Redesigning an antibody Fv against acyl carrier protein

The starting design is an antibody Fv whose heavy chain lies across a largely nonpolar helical face of acyl carrier protein, while its light chain reaches acidic residues alongside. All structures and binding effects here come from computer models, not from measurement.

Target: MRPEELIAKVFGVDPHAVDDATSNTNLPEWDSLGHVTLIMEIESTYGVSLSAEDALAMTDVGSIKRVLELRGARW

Starting design: VH: EVQLEESGPELVRPGTSVKISCKASGYTSKYEIVGWVKQRPGHGFEWIGDILPVIGIVTNNEKFRGKAILTADTSSSTAYMQLSSLTSEDSAVYFCARLLGHGFMEEYWGQGTSVTVSS VL: DIVLTQAAFSNPVTLGASASISCRSSKSLQSGYRRPRYYWYLQKPGQSPQLLIYQGTKRNSGAPDRFSGSGSGTDFTLRISRVEAEDVGVYYCAQSHPGDYTFGGGTKLEIK

Structure prediction before any mutation:
């Protein structure tokens, strides 16, 4: 599953409207509960364990992809 | 078992500020959300806002924008809410609630902090 | 703003009987999320609220199995199959839609 599809599913938005610049500052659905849900879904979907620093860095789709690549995830 | 301890009751004058603390005795995680809620007799519960202490994301109820400032110190497992420009409308019991998620909904509430604003 | 409306009990509830508490939302609460964002709380006299039901139907680890949640969309219900004296208090439904977390007005349960 591509990160864009996962993010769209978590936040209930159109996956075609999600790109690397989609962020917690430009997507209102990306609130505190949404962010925690996203972290848990990422760990489950990609089989990775995210550190607190990873979670802090994951503020947009582009940064999520970079963290996933560093943790060896594929999509 | 996780225990949340809020700071003690406050009796304060109008126009001042107060800072309420909410400390967890136990493990905290990247999944933690700390929410703040106001309860007045006859008015039910009002959500003030919440914070992710690890990443620093704050979400405020628009009604409390400018009234309540949420912060956290992860090294002490303590969240804070500062209320400014106090009026009698701010007299209430304020609760913190902490969600500690690992695929389960683990929700813990502080005992409440009574704030009384009197002239 | 999402308004949650709770009905009051007409009379105190009989010990050992079943009781149902309804909550109606001004908007459908199921839109777009994998995990439903509905909750039921009990506030016993002089205590903090305690979570009974989350995700509409799942019991919190401390909630007795006689509590069950049901419903979807705009209407949901908390059922207590055998009311006990310790169940006295005010029950609140709640929802956590982004930016608009709201609580129902509460339903007081009294035992006659």
């Amino acid at each position: 599953m591509r990160p864009e599809e996962l993010i769209a599913k978590v936040f209930g938005v159109d996956p075609h409207a999600v790109d690397d610049a989609t962020s917690n500052t430009n997507l209102p659905e990306w609130d505190s509960l949404g962010h925690v849900t996203l972290i848990m879904e990422i760990e489950s979907t990609y089989g990775v364990s995210l550190s607190a620093e990873d979670a802090l860095a994951m503020t947009d789709v582009g940064s999520i992809k970079r963290v996933l690549e560093l943790r060896g995830a594929r999509w | 078992e996780v225990q949340l301890e809020e700071s003690g009751p406050e009796l304060v004058r109008p126009g001042t500020s107060v800072k309420i603390s909410c400390k967890a005795s136990g493990y905290t995680s990247k999944y933690e959300i700390v929410g703040w809620v106001k309860q007045r007799p006859g008015h039910g519960f009002e959500w003030i806002g919440d914070i992710l202490p690890v990443i620093g994301i704050v979400t405020n109820n628009e009604k409390f924008r400018g009234k309540a400032i949420l912060t956290a110190d992860t090294s002490s497992s303590t969240a804070y809410m500062q209320l400014s420009s106090l009026t009698s409308e701010d007299s209430a019991v304020y609760f913190c609630a902490r969600l500690l998620g690992h695929g389960f909904m683990e929700e813990y509430w502080g005992q409440g902090t009574s704030v009384t604003v009197s002239s | 703003d999402i308004v949650l409306t709770q009905a009051a009990f007409s009379n105190p509830v009989t010990l050992g009987a079943s009781a149902s508490i309804s909550c109606r939302s001004s908007k459908s609460l199921q839109s777009g999320y994998r995990r439903p964002r509905y909750y039921w709380y009990l506030q016993k006299p002089g205590q903090s609220p305690q979570l009974l039901i989350y995700q509409g139907t799942k019991r919190n680890s401390g909630a007795p199995d006689r509590f069950s949640g049901s419903g979807s969309g705009t209407d949901f219900t908390l059922r207590i199959s055998r009311v006990e004296a310790e169940d006295v208090g005010v029950y609140y439904c709640a929802q956590s839609h982004p930016g608009d977390y709201t609580f129902g007005g509460g339903t007081k349960l009294e035992i006659k």

Binder residues carry H: or L: for the heavy or light chain and are numbered sequentially along each; target residues have no prefix. H:Tyr31, H:Ile33 and H:Leu52 cover the helix running from Ser32 to Glu43, and H:Asp50 and H:Thr59 hydrogen-bond to Ser32. Salt bridges join H:Lys30 to Glu43, L:Arg34 and L:Arg35 to Glu41, and L:Arg37 to Asp31. Each design is compared with its parent, the best design so far, and only improvements are carried forward.

H:Tyr31Ala + H:Ile33His is predicted to bind more weakly. The tyrosine lies against Val36, Ile39 and Met40 and hydrogen-bonds to Glu43, whereas alanine only grazes Val36. Histidine keeps the isoleucine's contacts with Ser32, Leu33 and Val36, but brings a polar ring to a mostly greasy patch. Either replacement could be responsible.

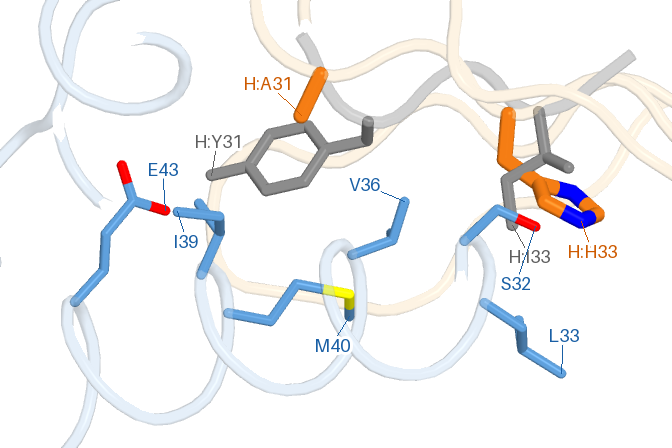
H:Tyr31Ala + H:Ile33His near Leu33, Val36, Ile39, Met40 and Glu43, with old side chains gray, new ones orange and target residues blue. Here and below, any dashes link polar atoms that lie close in one sampled model; only those that persist from model to model count as bonds in the text.

L:Arg37Glu leaves predicted binding about the same. The arginine's salt bridge to Asp31 and contact with Leu33 disappear, but L:Arg35 leaves Glu41 and takes over both. A neighbor filling in may be why this charge reversal is tolerated.

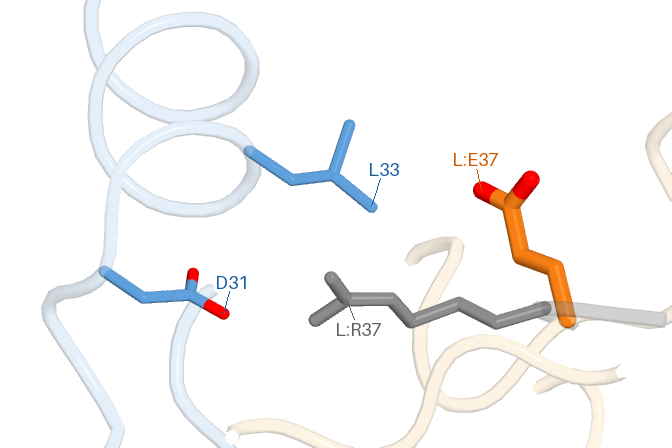
L:Arg37Glu beside Asp31 and Leu33.

With H:Tyr31Val, the modelled interaction is essentially unchanged. Valine only brushes Val36 and Ala55, and both this position and H:Lys30 lose their bonds to Glu43. The contacts do not explain the tolerance, but the tyrosine appears dispensable in this parent.

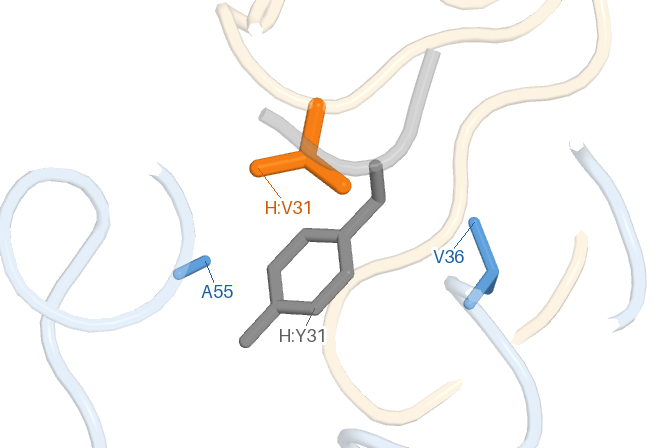
H:Tyr31Val near Val36 and Ala55, with the parent overlaid on the new pose.

H:Val54His + L:Arg34His + L:Tyr101Asn is computed to be neutral. L:His34 trades the salt bridge to Glu41 for a hydrogen bond and removes a positive charge beside Lys9, effects that may offset each other. H:His54 gives up Ala52, and L:Asn101 loses faint contacts with Asp31 and Leu33.

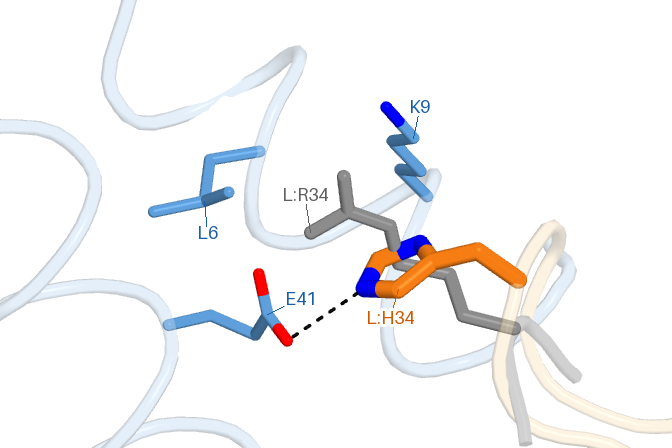
L:Arg34His with Leu6, Lys9 and Glu41.

H:Lys30Ile + H:Val58Ile + H:His102Arg is predicted to bind more tightly and becomes the parent. Where H:His102 has no lasting contact, arginine reaches Ile39 and inherits the lysine's salt bridge to Glu43 and hydrogen bond to the Leu50 backbone. H:Ile30 settles against Ala52, H:Tyr31 moves to Ala55, and H:Ile58 stays off the target. Keeping the polar links while adding nonpolar contact plausibly helps, though no replacement is tested alone.

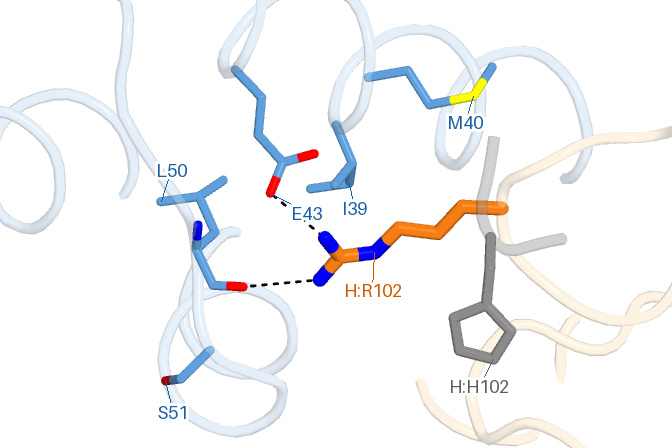
H:His102Arg near Ile39, Glu43 and Leu50, with the parent overlaid on the new pose.

For H:Val54Ala + H:Phe104Met + L:Arg35Ile, the modelled interaction gets weaker. Alanine retains little of the valine's contact with Leu56, and methionine hardly reaches Met40. L:Ile35 meets Lys9, Val10, Thr37 and Glu41 and forms a backbone hydrogen bond with Lys9, but its salt bridge is gone and L:Tyr33 leaves Leu6 and Val10. The new contacts apparently fail to repay these losses.

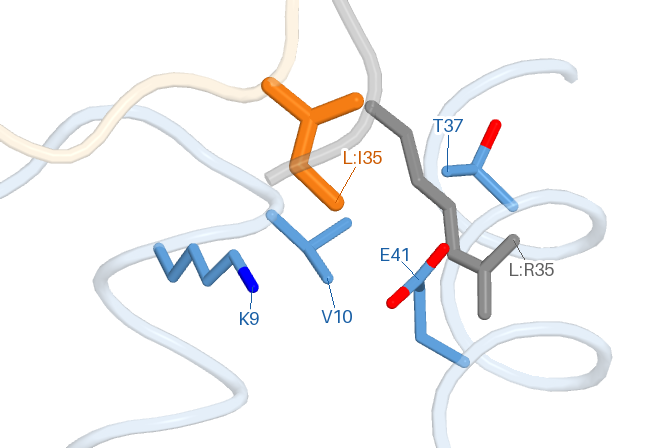
L:Arg35Ile among Lys9, Val10, Thr37 and Glu41, with the parent superimposed.

L:Arg37Lys makes little difference to predicted binding. Lysine keeps the charge but holds neither Asp31 nor Leu33. Again L:Arg35 pairs with Asp31, which probably cushions the loss.

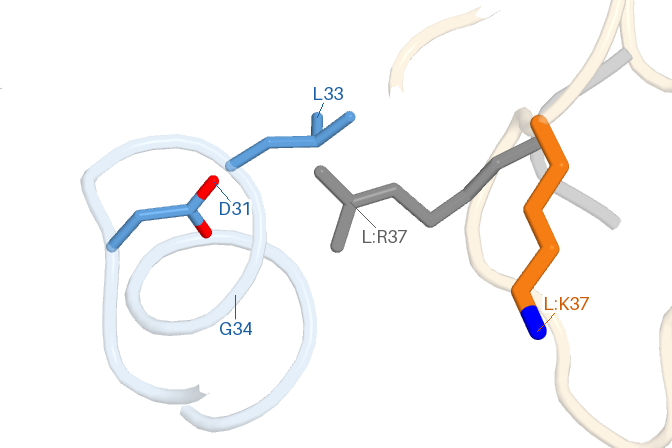
L:Arg37Lys near Asp31, Leu33 and Gly34.

H:Tyr31Glu + H:Ile33Leu is computed to be unfavorable. Glutamate keeps only a trace of the tyrosine's contact with Ala55, and leucine holds Ser32 and Leu33 but misses Val36. The cost could come from added negative charge facing an acidic target, from leucine's different branching, or from both.

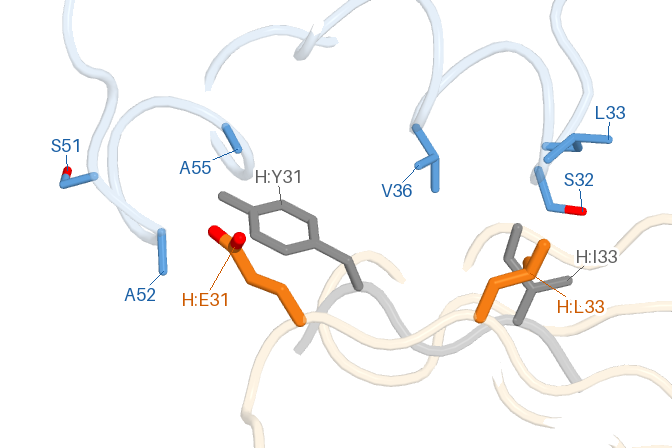
H:Tyr31Glu + H:Ile33Leu with Ser32, Leu33, Val36 and Ala55.

The design with L:Arg35Ile + L:Ser96Gly + L:Pro98Gly is predicted to bind worse. Isoleucine again exchanges the Glu41 salt bridge for contacts around Lys9 and Val10, which L:Tyr33 loses. The glycines give up the proline's fit against Glu29 and Asp31 and the serine's slight touch on Asp31 and Leu33. They may also make their loop floppier.

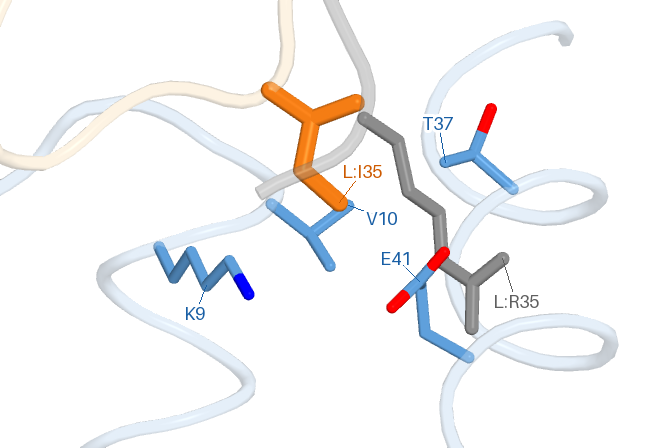
L:Arg35Ile beside Lys9, Val10, Thr37 and Glu41, with the parent overlaid.

H:Arg102Asn + L:Pro98Asp weakens the modelled interaction. The shorter, neutral asparagine loses Ile39, Glu43 and the Leu50 backbone, merely skimming Thr37, and the binder shifts on the target. Aspartate, in place of the proline against Glu29 and Asp31, sets a negative charge next to Glu29. Lost attraction and added repulsion are both likely contributors.

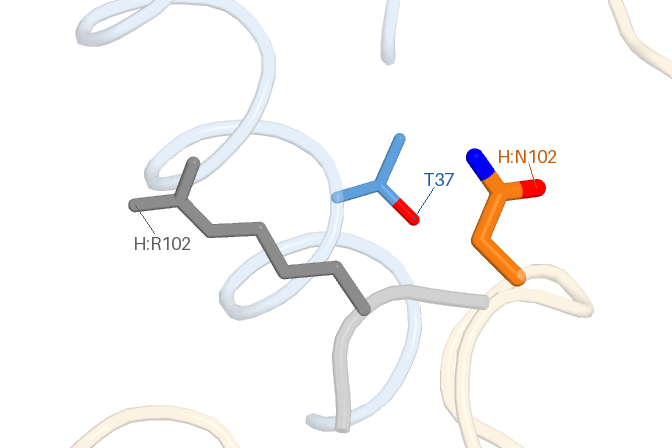
H:Arg102Asn near Thr37, with the parent laid onto the new pose.

L:Arg37Ile + L:Tyr101Asp is predicted to bind more weakly. Both positions let go of Asp31 and Leu33, and L:Arg35 moves to Asp31 at the expense of Met40 and Glu41. Other replacements of L:Arg37 are tolerated, as is the design containing L:Asn101, so suspicion falls on placing aspartate near Asp31, though this pair cannot prove it.

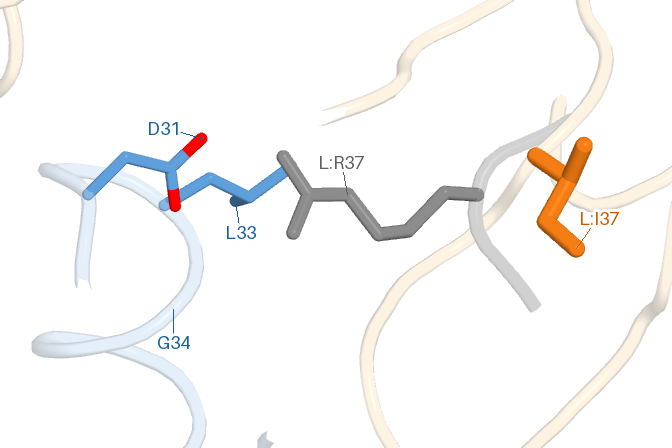
L:Arg37Ile with Asp31, Leu33 and Gly34.

With H:Ile55Leu + H:Ile57Phe, the modelled interaction gets stronger, and both are carried forward. Phenylalanine keeps the isoleucine's contacts with Asn24, Asp31 and His35 and adds Trp30 and Ser32. H:Leu55 stays on Leu56, exchanging His35 and Thr59 for Ala55, while H:Tyr31 returns to Ile39, Met40 and Glu43. A broad ring may cover the junction of loop and helix better, but its share cannot be separated from the leucine's.

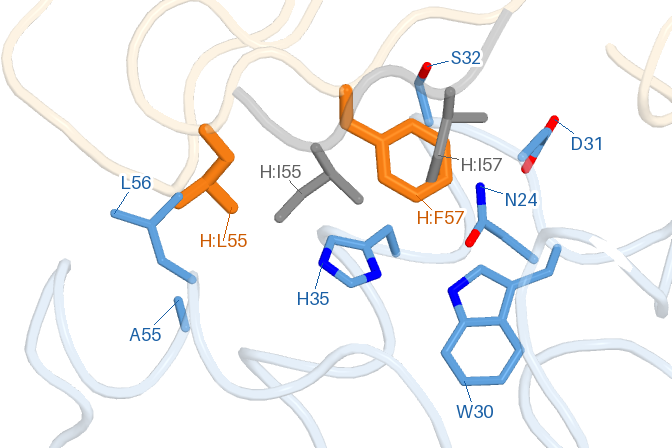
H:Ile55Leu + H:Ile57Phe with Asn24, Trp30, Asp31, Ser32, His35, Ala55 and Leu56.

H:Leu52Ile is computed to be favorable and joins the parent. Both side chains touch Ser32, His35 and Val36; nearby, H:Ile33 regains contact with Ser32 and the H:Thr59 backbone loses a hydrogen bond to it. Branching closer to the backbone may give a snugger fit, although the contacts alone do not explain the gain.

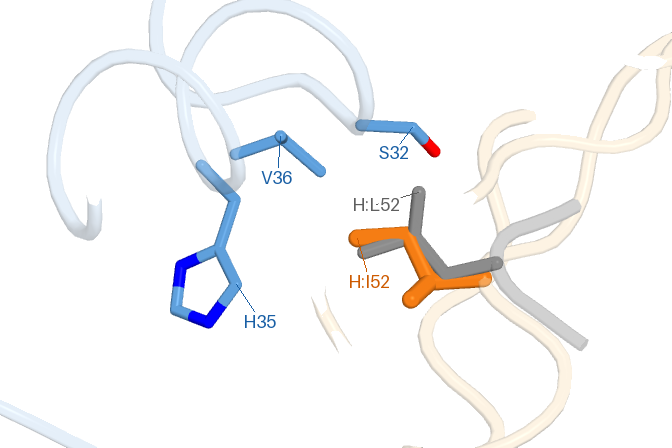
H:Leu52Ile against Ser32, His35 and Val36.

Predicted binding holds steady with L:His97Lys. Neither side chain makes lasting contact with the target, so the added positive charge seems to have no partner.

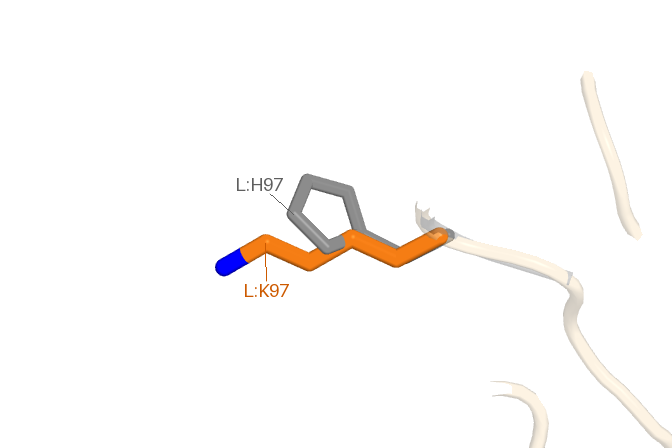
L:His97Lys, with no target residue close enough to draw.

L:Arg35Tyr is predicted to bind about as well as the parent. The salt bridge to Glu41 gives way to contact with Thr37, suggesting that this charge pair is replaceable.

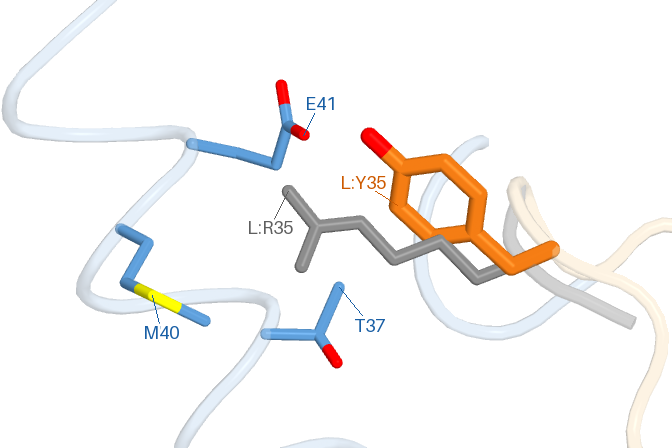
L:Arg35Tyr near Thr37, Met40 and Glu41.

H:Met105Ala + L:Tyr33Arg is computed to have no clear effect. The heavy-chain position is off the interface before and after. Arginine replaces the tyrosine's contact with Phe11 by a glancing approach to Val10 and Phe11, so this edge probably contributes little in this parent.

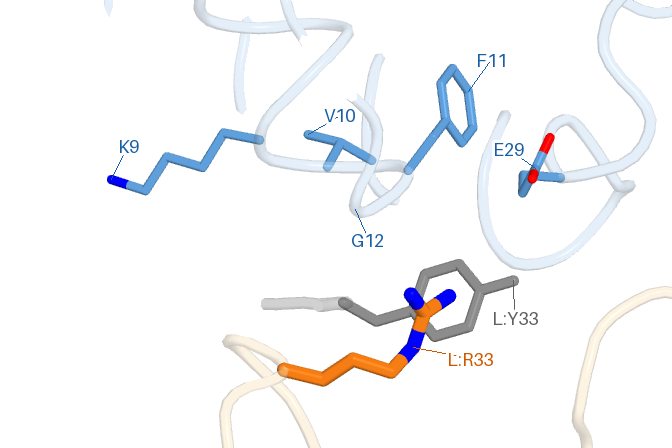
L:Tyr33Arg near Lys9, Val10, Phe11, Gly12 and Glu29.

The best design overall carries H:Lys30Ile + H:Leu52Ile + H:Ile55Leu + H:Ile57Phe + H:Val58Ile + H:His102Arg, with the light chain unchanged. It is predicted to bind far better than the start, and its interface is modelled with confidence.

Final design: VH: EVQLEESGPELVRPGTSVKISCKASGYTSIYEIVGWVKQRPGHGFEWIGDIIPVLGFITNNEKFRGKAILTADTSSSTAYMQLSSLTSEDSAVYFCARLLGRGFMEEYWGQGTSVTVSS VL: DIVLTQAAFSNPVTLGASASISCRSSKSLQSGYRRPRYYWYLQKPGQSPQLLIYQGTKRNSGAPDRFSGSGSGTDFTLRISRVEAEDVGVYYCAQSHPGDYTFGGGTKLEIK

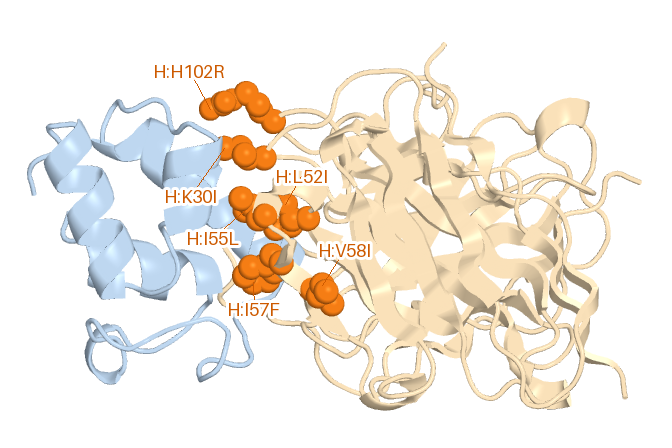
The final complex, with the target pale blue, the binder pale orange and side chains that differ from the start as orange spheres.

The predictions favor a binder that covers the target's helical face with well-fitted nonpolar side chains: H:Ile33 and H:Ile52 around Ser32 and Val36, H:Ile30 and H:Leu55 along Ala52, Ala55 and Leu56, and aromatic H:Phe57 beside Trp30 and His35. Only the gain from H:Ile52 is isolated. H:Asp50 and H:Thr59 supply hydrogen bonds to Ser32, and H:Tyr31 spans Ile39, Met40 and Glu43, though valine is tolerated there in the starting design. H:Arg102 looks worth keeping, even though its bridge to Glu43 is not among the final model's contacts.

On the light chain, the modelled interface keeps L:Pro98 against Glu29 and Asp31 and basic residues near Asp31 and Glu41, yet individual arginines can be exchanged without predicted loss. The replacements to avoid, all judged from combined changes, are acids at H:31, L:98 or L:101, histidine or leucine at H:33, isoleucine at L:35, asparagine at H:102, and glycines at L:96 and L:98.